The target is the nucleotidyltransferase AbiEii toxin of a type IV toxin-antitoxin system from Paenibacillus.

Target sequence: MNKQTAIENALAAIVRALEGVGADWVLGGSAGLMLRGLPLSAKPNDIDLYADDADYDLLYERLKPYAADTKQLSECGKYRSVLSHYVIEGIPVELVGGFVVRAEGCRYVTEVRELLKPFSEQLAVMKGQEELYVPVVPLAHELWFNWMRQREDRLQIVVDRYMQEESRHEAARLLLEQRNVFTIEARKQMSRRLSRKQAGAAK

Starting nanobody binder, numbered sequentially along its chain: QLQLVESGGGLVQAGGSMRLSCAASRNIRSSSMGWHRQAPGKQRELVAKIIAGVTNYADSVKGRFTISRDNTKNTVYLQMNSLKVEDTAVYYCAAWWAMDIPDYWGQGTQVTVSS

In silico complex, binder last:
């Protein structure tokens, strides 16, 4: 069984375990990009779920049968999150709560209820003949998140897809920029990438 | 801040074994840790990582390398067996904070495998 199938089986199990939970969550990370069909250089081997602090405990309790540890608040200068880990269908799963990223004078917070969930895309996974839907973070999140984390390889792939579908993603990007702190220089850098002036590197 | 210090590198003959250690300055129980390597003229590549007891390995090292960690000592280990000349590289300890990308790097330790 290849890793893509194992990831999809794990995502299906997550969707079933969290059905009706009354809490908001979204899929991020490389698994979310894989579901979008993006050309990743490496296949995902883990799953990252985001939630707000206020929703964390409901999700944590529902996933507890799979738990590999207990929840723990983790902080350093660049990052703050509540974290807990699970093994589902042989795949490591991380539940990330209230994630704050600080870099280059900027501040980004994963606001799931107010932003990421309302703008999420429901993408399909299969388990046998059953089709289930996973709420995947909006592509606008992937733009700024990968910029903040200096993931140039990932960022370029995301920009290319964003520009193919720009009208679908612009509202989420503008709201995300309004609700977070990005410097004038950061916004200029992102604007240059989204202008397509730099797309044509010779091959 | 989290600091990572590697030890255990050096010169070894092909077919031999070597164990690398990485001491972390803080409790690493909830963080992912692992090893990357960079051979001369090549990009840094993931060798092995461990999160929540689940290990992942590059295909080129599966069955030969083993990652483990001891949270009571804030230390992660890489046991390297059946070493090949192509394993020659600078090996870096790395730590992740909830995502795919390492946020912290050690200074690196040279491993040289001679034929």

All structures and shifts in binding described here are computed predictions, not measurements.

The binder's V54, in CDR2, rests against target V87 and P92, while its W97, in CDR3, lies across target S74, E75, C76 and Y79. Would V54R with W97T likely compromise the binder's hold? Yes, the predicted hold is far weaker, and the starting design remains the baseline. No reliable bound arrangement emerges. Putting a charge on a nonpolar patch and removing a broad ring could each be costly, but this candidate cannot separate them.

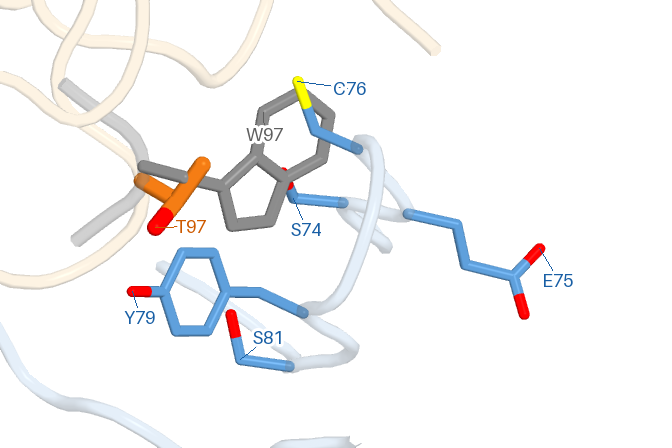
W97T beside target S74, E75, C76, Y79 and S81, with the old side chain gray, the new one orange and target residues blue. Throughout, dashed lines are the polar contacts of just the one model drawn; the description keeps to bonds found in a majority of the models.

In CDR3, M99 touches target F145, and D103 makes a hydrogen bond to target Y79 and a salt bridge to target R149. Would you keep a candidate with M99D and D103N, or drop it? Drop it; predicted binding suffers badly. The binder cannot be placed with confidence. Burying an aspartate where methionine sat may be to blame, though the lost charge at 103 could contribute.

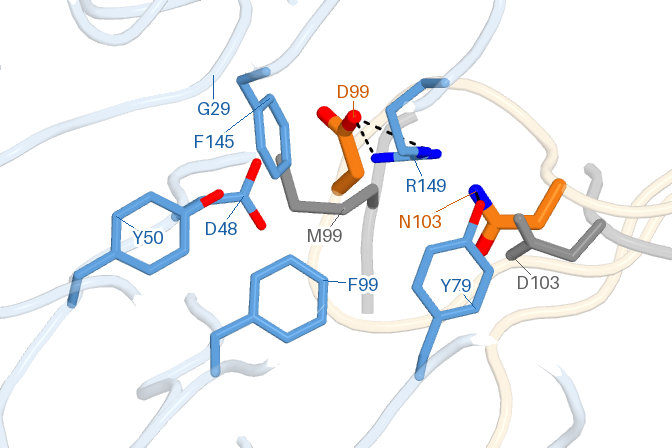
M99D and D103N with target D48, Y79, F145 and R149.

The binder's I101, in CDR3, leans on target R149 and R151, and its backbone hydrogen-bonds to R149. Can you tell whether I101T compromises binding? Predicted binding is intact but no better, so the baseline stands. Threonine keeps the backbone bond and adds a hydrogen bond to R151, and binder R26, W97 and Y104 gain hydrogen bonds too. These gains may simply offset the packing lost against target R149 and E75.

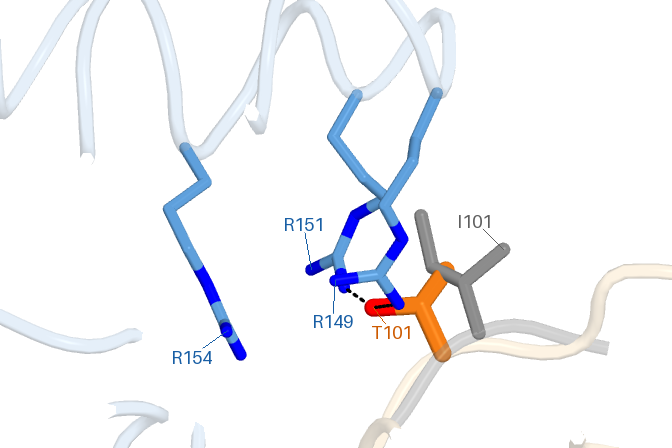
I101T with target R149, R151 and R154.

A98, in CDR3, only grazes target L83, E94 and V96. Where does A98R land relative to the baseline? On par in predicted binding, and it is not adopted. Arginine forms a salt bridge with target D48, hydrogen-bonds to target Y50 and lies against the target's F99 and F145. It also comes close to target R149, whose like charge may cancel the benefit.

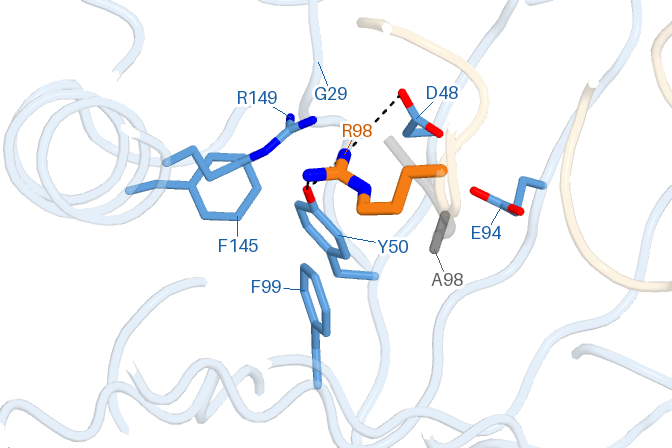
A98R among target D48, Y50, F99, F145 and R149.

A52, in CDR2, touches target H85, while D100, in CDR3, pairs with target R154 but sits near the like charge of target D48. Do A52L and D100Q render the binder less effective? No, it is predicted to be about equally effective, and the baseline stays. Leucine reaches target A68 and V87, glutamine settles on target Y79, and binder S30 loses its hydrogen bond to target Q72. Removing the charge ends both an attraction and a repulsion, which may even out.

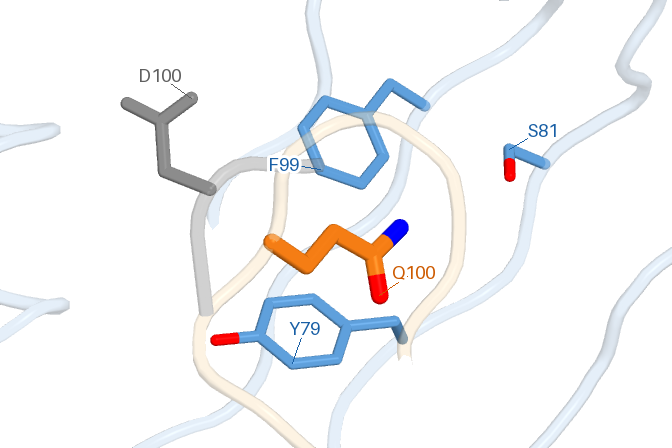
D100Q near target Y79, S81 and F99, with the old binder laid onto the new pose.

Return to the binder's W97, spread over target S74, E75, C76 and Y79. Would W97D alone likely loosen the hold? Yes, the modelled hold weakens. There is no dependable complex to inspect, but a small, charged side chain presumably cannot cover these strand residues as tryptophan's flat ring system does.

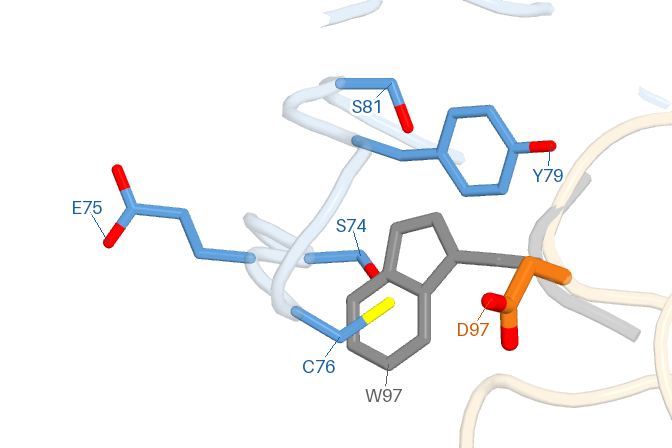
W97D with target S74, E75, C76, Y79 and S81.

I51, in CDR2, sits against target P92. Is I51F a change to keep or to drop? Drop it; computed binding suffers. The binder's position becomes uncertain, so any reason is an inference: phenylalanine is still nonpolar, but its rigid ring may not fit the space that isoleucine occupies.

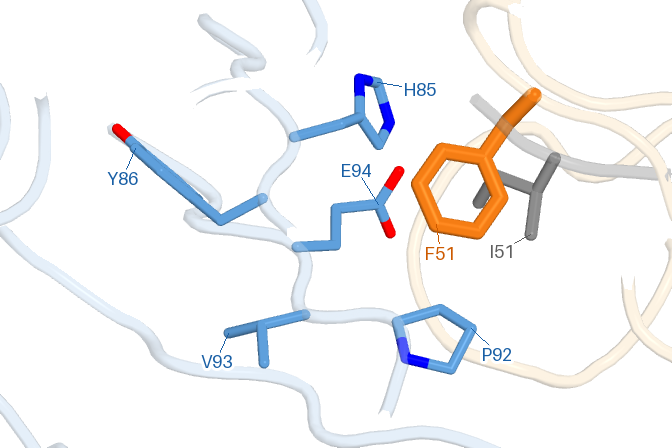
I51F near target H85, Y86, P92 and E94.

Recall that binder I101 lies against two target arginines, R149 and R151. Does I101K compromise binding? Yes, predicted binding is compromised, and no convincing complex forms. Since polar threonine is tolerated here, the likelier problem is bringing a positive charge up to two others.

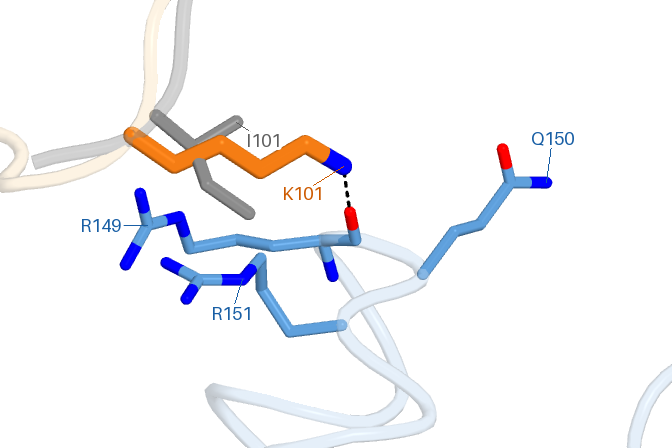
I101K with target R149, Q150 and R151.

Suppose the same isoleucine, against target R149 and R151, becomes aromatic. Where does I101Y land relative to the baseline? About level in the prediction, so isoleucine stays. Tyrosine still contacts both arginines, although the backbone bond to R149 goes, as does the bond from binder S30 to target Q72. This position seems to accept uncharged side chains of quite different sizes.

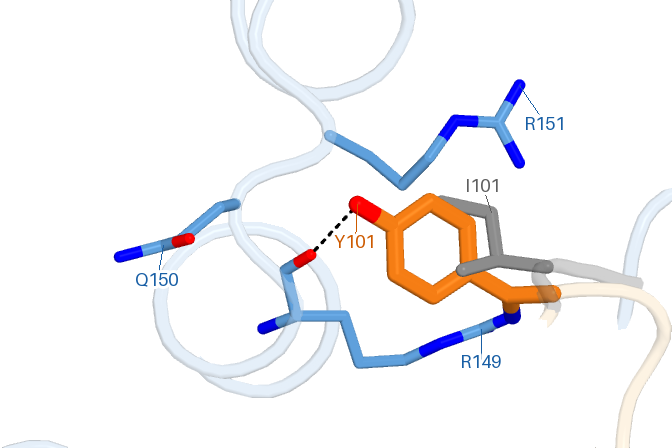
I101Y with target R149, Q150 and R151.

The binder's A98 makes only glancing contact with target L83, E94 and V96. Does A98S render the binder less effective? No, it is expected to bind about as well, and alanine is retained. Serine gains a backbone hydrogen bond to target R149. As with arginine at this position, an added polar contact brings no net gain, perhaps because polar groups must give up water to make it.

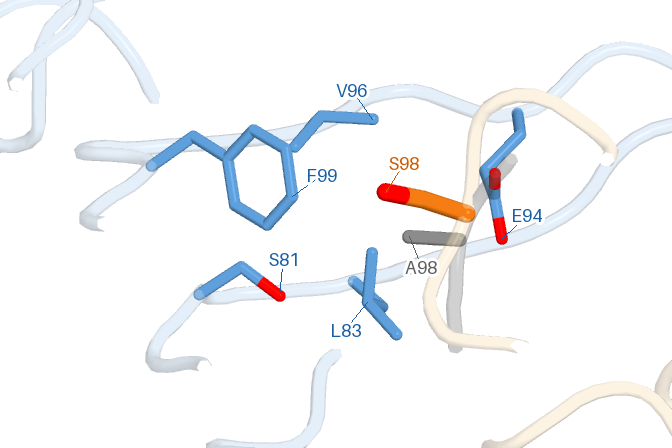
A98S among target S81, L83, E94, V96 and F99.

Consider again binder I51 and its contact with target P92. Would I51Y likely compromise the hold? Yes, the predicted loss is large, and the binder finds no trustworthy placement. Both aromatic replacements fare poorly, which suggests a shortage of room. Tyrosine's hydroxyl may add further crowding or be buried without a partner.

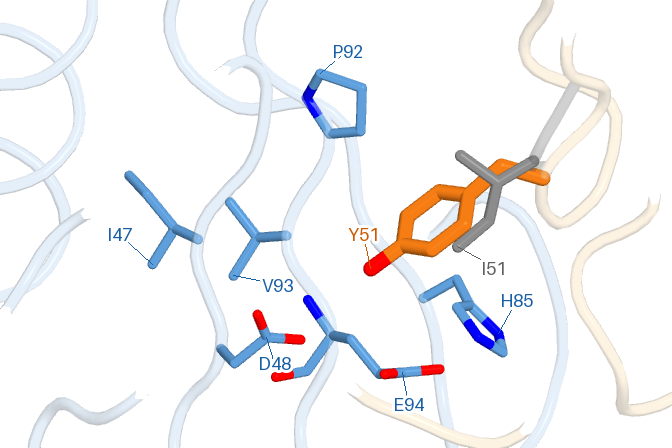
I51Y near target D48, H85, P92 and E94.

The binder's M99 rests on the ring of target F145. Would you keep M99R or drop it? Drop it; modelled binding suffers, and the complex is too uncertain to show new contacts. With aspartate also appearing in a poorer candidate, the inference is that this position prefers a nonpolar side chain, despite the acidic target residues nearby.

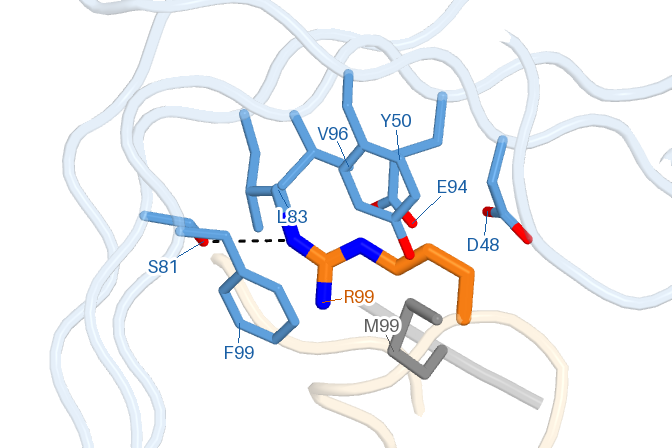
M99R among target D48, Y50, E94, V96 and F99.

The binder's V54 covers target V87 and P92. Can you say whether V54I compromises binding? It does not; predicted binding holds steady, and the baseline keeps valine. Isoleucine touches the same two residues, so its extra carbon apparently adds little on this nonpolar patch.

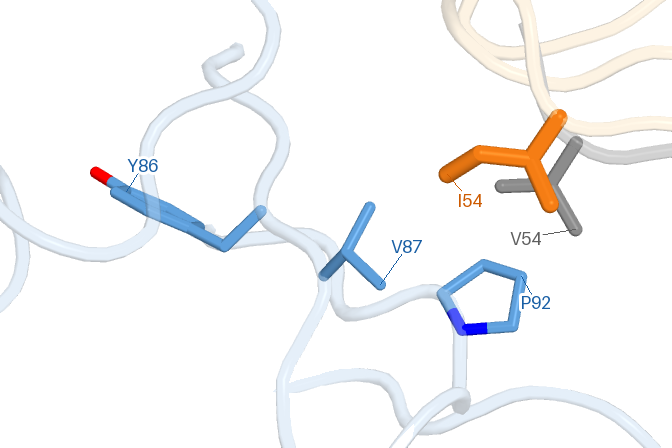
V54I with target Y86, V87 and P92.

Binder W97 spans target S74 to C76 and Y79, and binder I101 meets target R149 and R151. Where does W97S with I101E land against the baseline? Below it in predicted binding, with no well-defined complex. Glutamate might seem a good partner for two arginines, but its own effect cannot be read here. Losing tryptophan is a plausible cause, given how W97D fares alone.

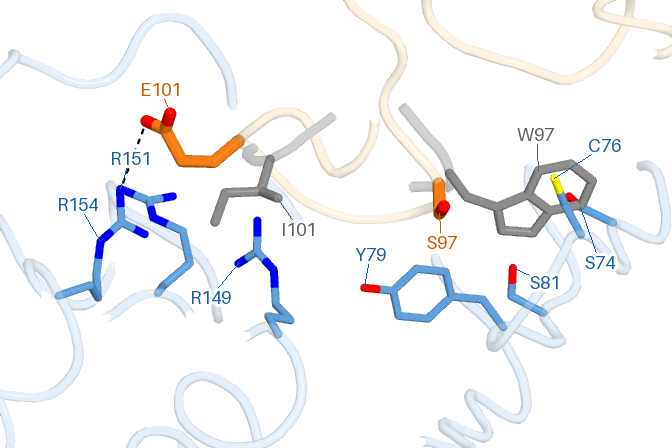
W97S and I101E with target S74, C76, Y79, R149 and R151.

Binder M99 touches target F145, and binder D103 bonds to target Y79 and R149. Do M99L and D103A render the binder less effective? No, it is predicted to be more effective, and this candidate becomes the baseline. Leucine nestles among target D48, Y50, F99 and F145, with backbone hydrogen bonds to target E94 and R149. Alanine makes no lasting contact. Binder I101 shifts from target R151 onto target Y79, F99 and F145, while binder S30 and D100 lose their links to target Q72 and R154. Branched leucine probably fills the aromatic pocket better, but releasing position 103 may also let the loop resettle, so neither change gets sole credit.

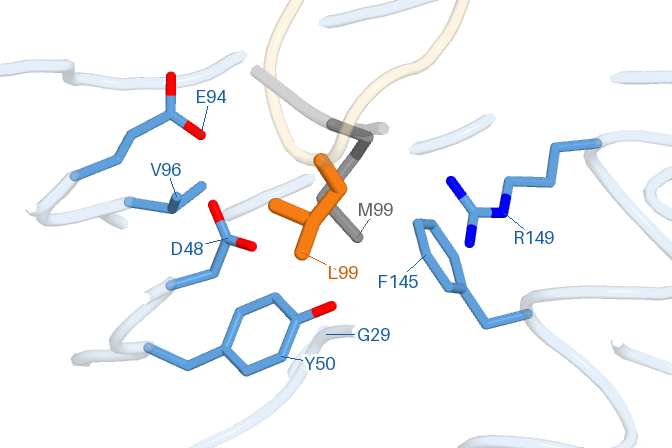
M99L among target D48, Y50, E94, V96, F145 and R149.

P102, in CDR3, has no persistent contact with the target. Would P102V likely compromise the new baseline's hold? Unlikely; the hold is predicted to tighten, and the change is carried forward. Valine makes no regular contact either, yet binder S30 regains its hydrogen bond to target Q72 and binder D100 its salt bridge to target R154, while binder A98 leaves target V96. The effect looks indirect: proline restricts the backbone, and replacing it may let the loop sit more comfortably.

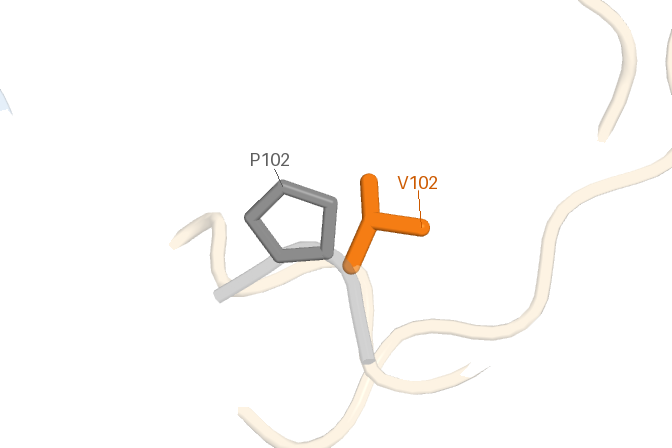
P102V, with no target residue close enough to be drawn.

In this baseline, binder W97 contacts target S74, E75, C76, Y79, R80 and F99 and hydrogen-bonds to target S81. Would you keep W97D in this setting, or drop it? Drop it; predicted binding falls sharply. Aspartate hydrogen-bonds to S74 and S81, and binder A98 and L99 gain some packing, but all the ring's packing is gone. Hydrogen bonds to two serines apparently cannot replace that much buried surface.

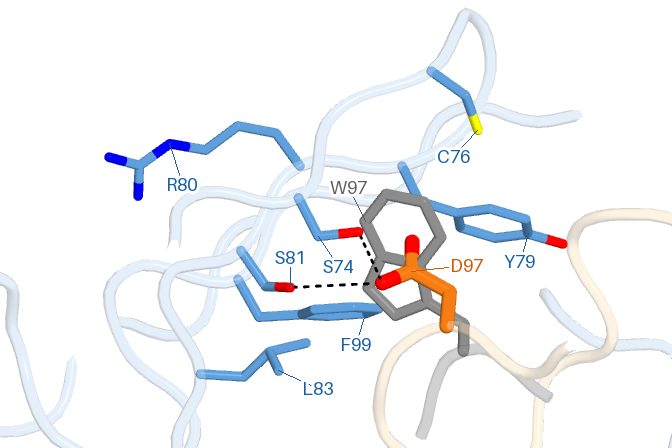
W97D with target S74, C76, Y79, R80, S81 and F99.

A52, in CDR2, now only brushes target A68, H85, Y86 and V87. Does A52V compromise binding? No, it strengthens predicted binding and joins the baseline. Valine fits against target A68, H85 and P92. Binder S31 takes over from I51 on target H85, and binder W97 gains a hydrogen bond to target S74 and contact with target S81 while leaving target E75. The bond from binder S30 to target Q72 is lost. Valine probably fills a gap that alanine leaves. Leucine brings no gain in the earlier candidate, but it comes with D100Q on a different baseline, so size may not be the whole difference.

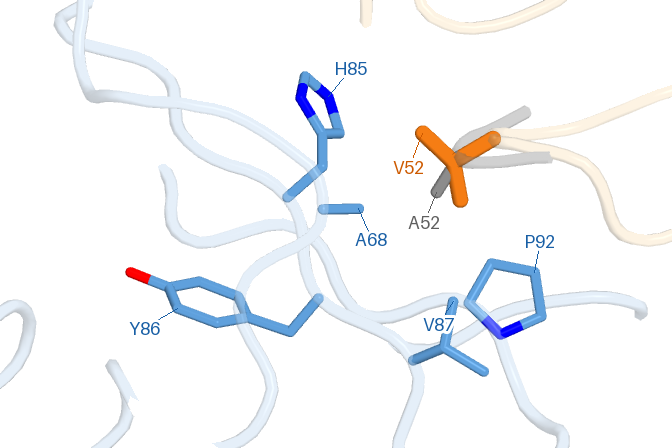
A52V with target A68, H85, Y86, V87 and P92.

The best design overall carries A52V, M99L, P102V and D103A, and it ranks far above the start in predicted binding, with a confidently modelled interface.

Final sequence: QLQLVESGGGLVQAGGSMRLSCAASRNIRSSSMGWHRQAPGKQRELVAKIIVGVTNYADSVKGRFTISRDNTKNTVYLQMNSLKVEDTAVYYCAAWWALDIVAYWGQGTQVTVSS

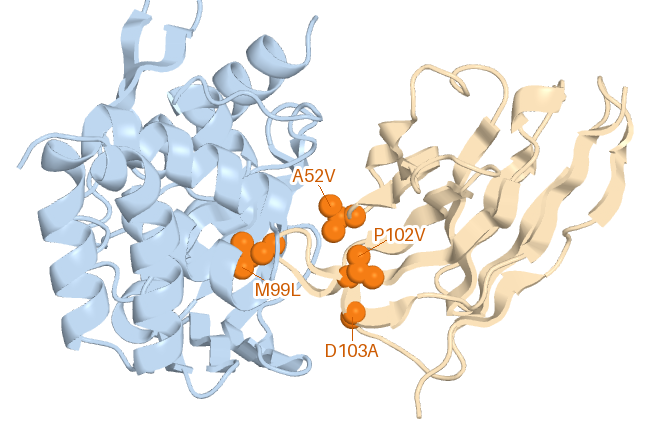
The whole final complex, with the target pale blue, the binder pale orange and the side chains that differ from the start as orange spheres.

What, then, does this target want from a binder? The predictions favor well-fitted nonpolar side chains, led by CDR3. Tryptophan at 97 covers the target strands around S74, C76 and Y79. Leucine at 99 occupies the pocket lined by target Y50, V96, F99 and F145, with backbone bonds to target E94 and R149. Beside it, binder D100 pairs with target R151, and binder I101 lies on target Y79 and F145. Valine is favored over proline at 102, and alanine serves at 103 alongside L99, though neither grips the target.

In CDR2, the predictions favor compact, branched side chains: I51, V52 and valine or isoleucine at 54, together covering target A68, H85, V87 and P92. Binder R29 and N56 add hydrogen bonds to target Q72 and K3, though no candidate tests them. The predictions disfavor small polar residues at 97, aromatic rings at 51, a charge at 99 and a positive charge at 101, and they give little reward for extra polar contacts at 98 or 101.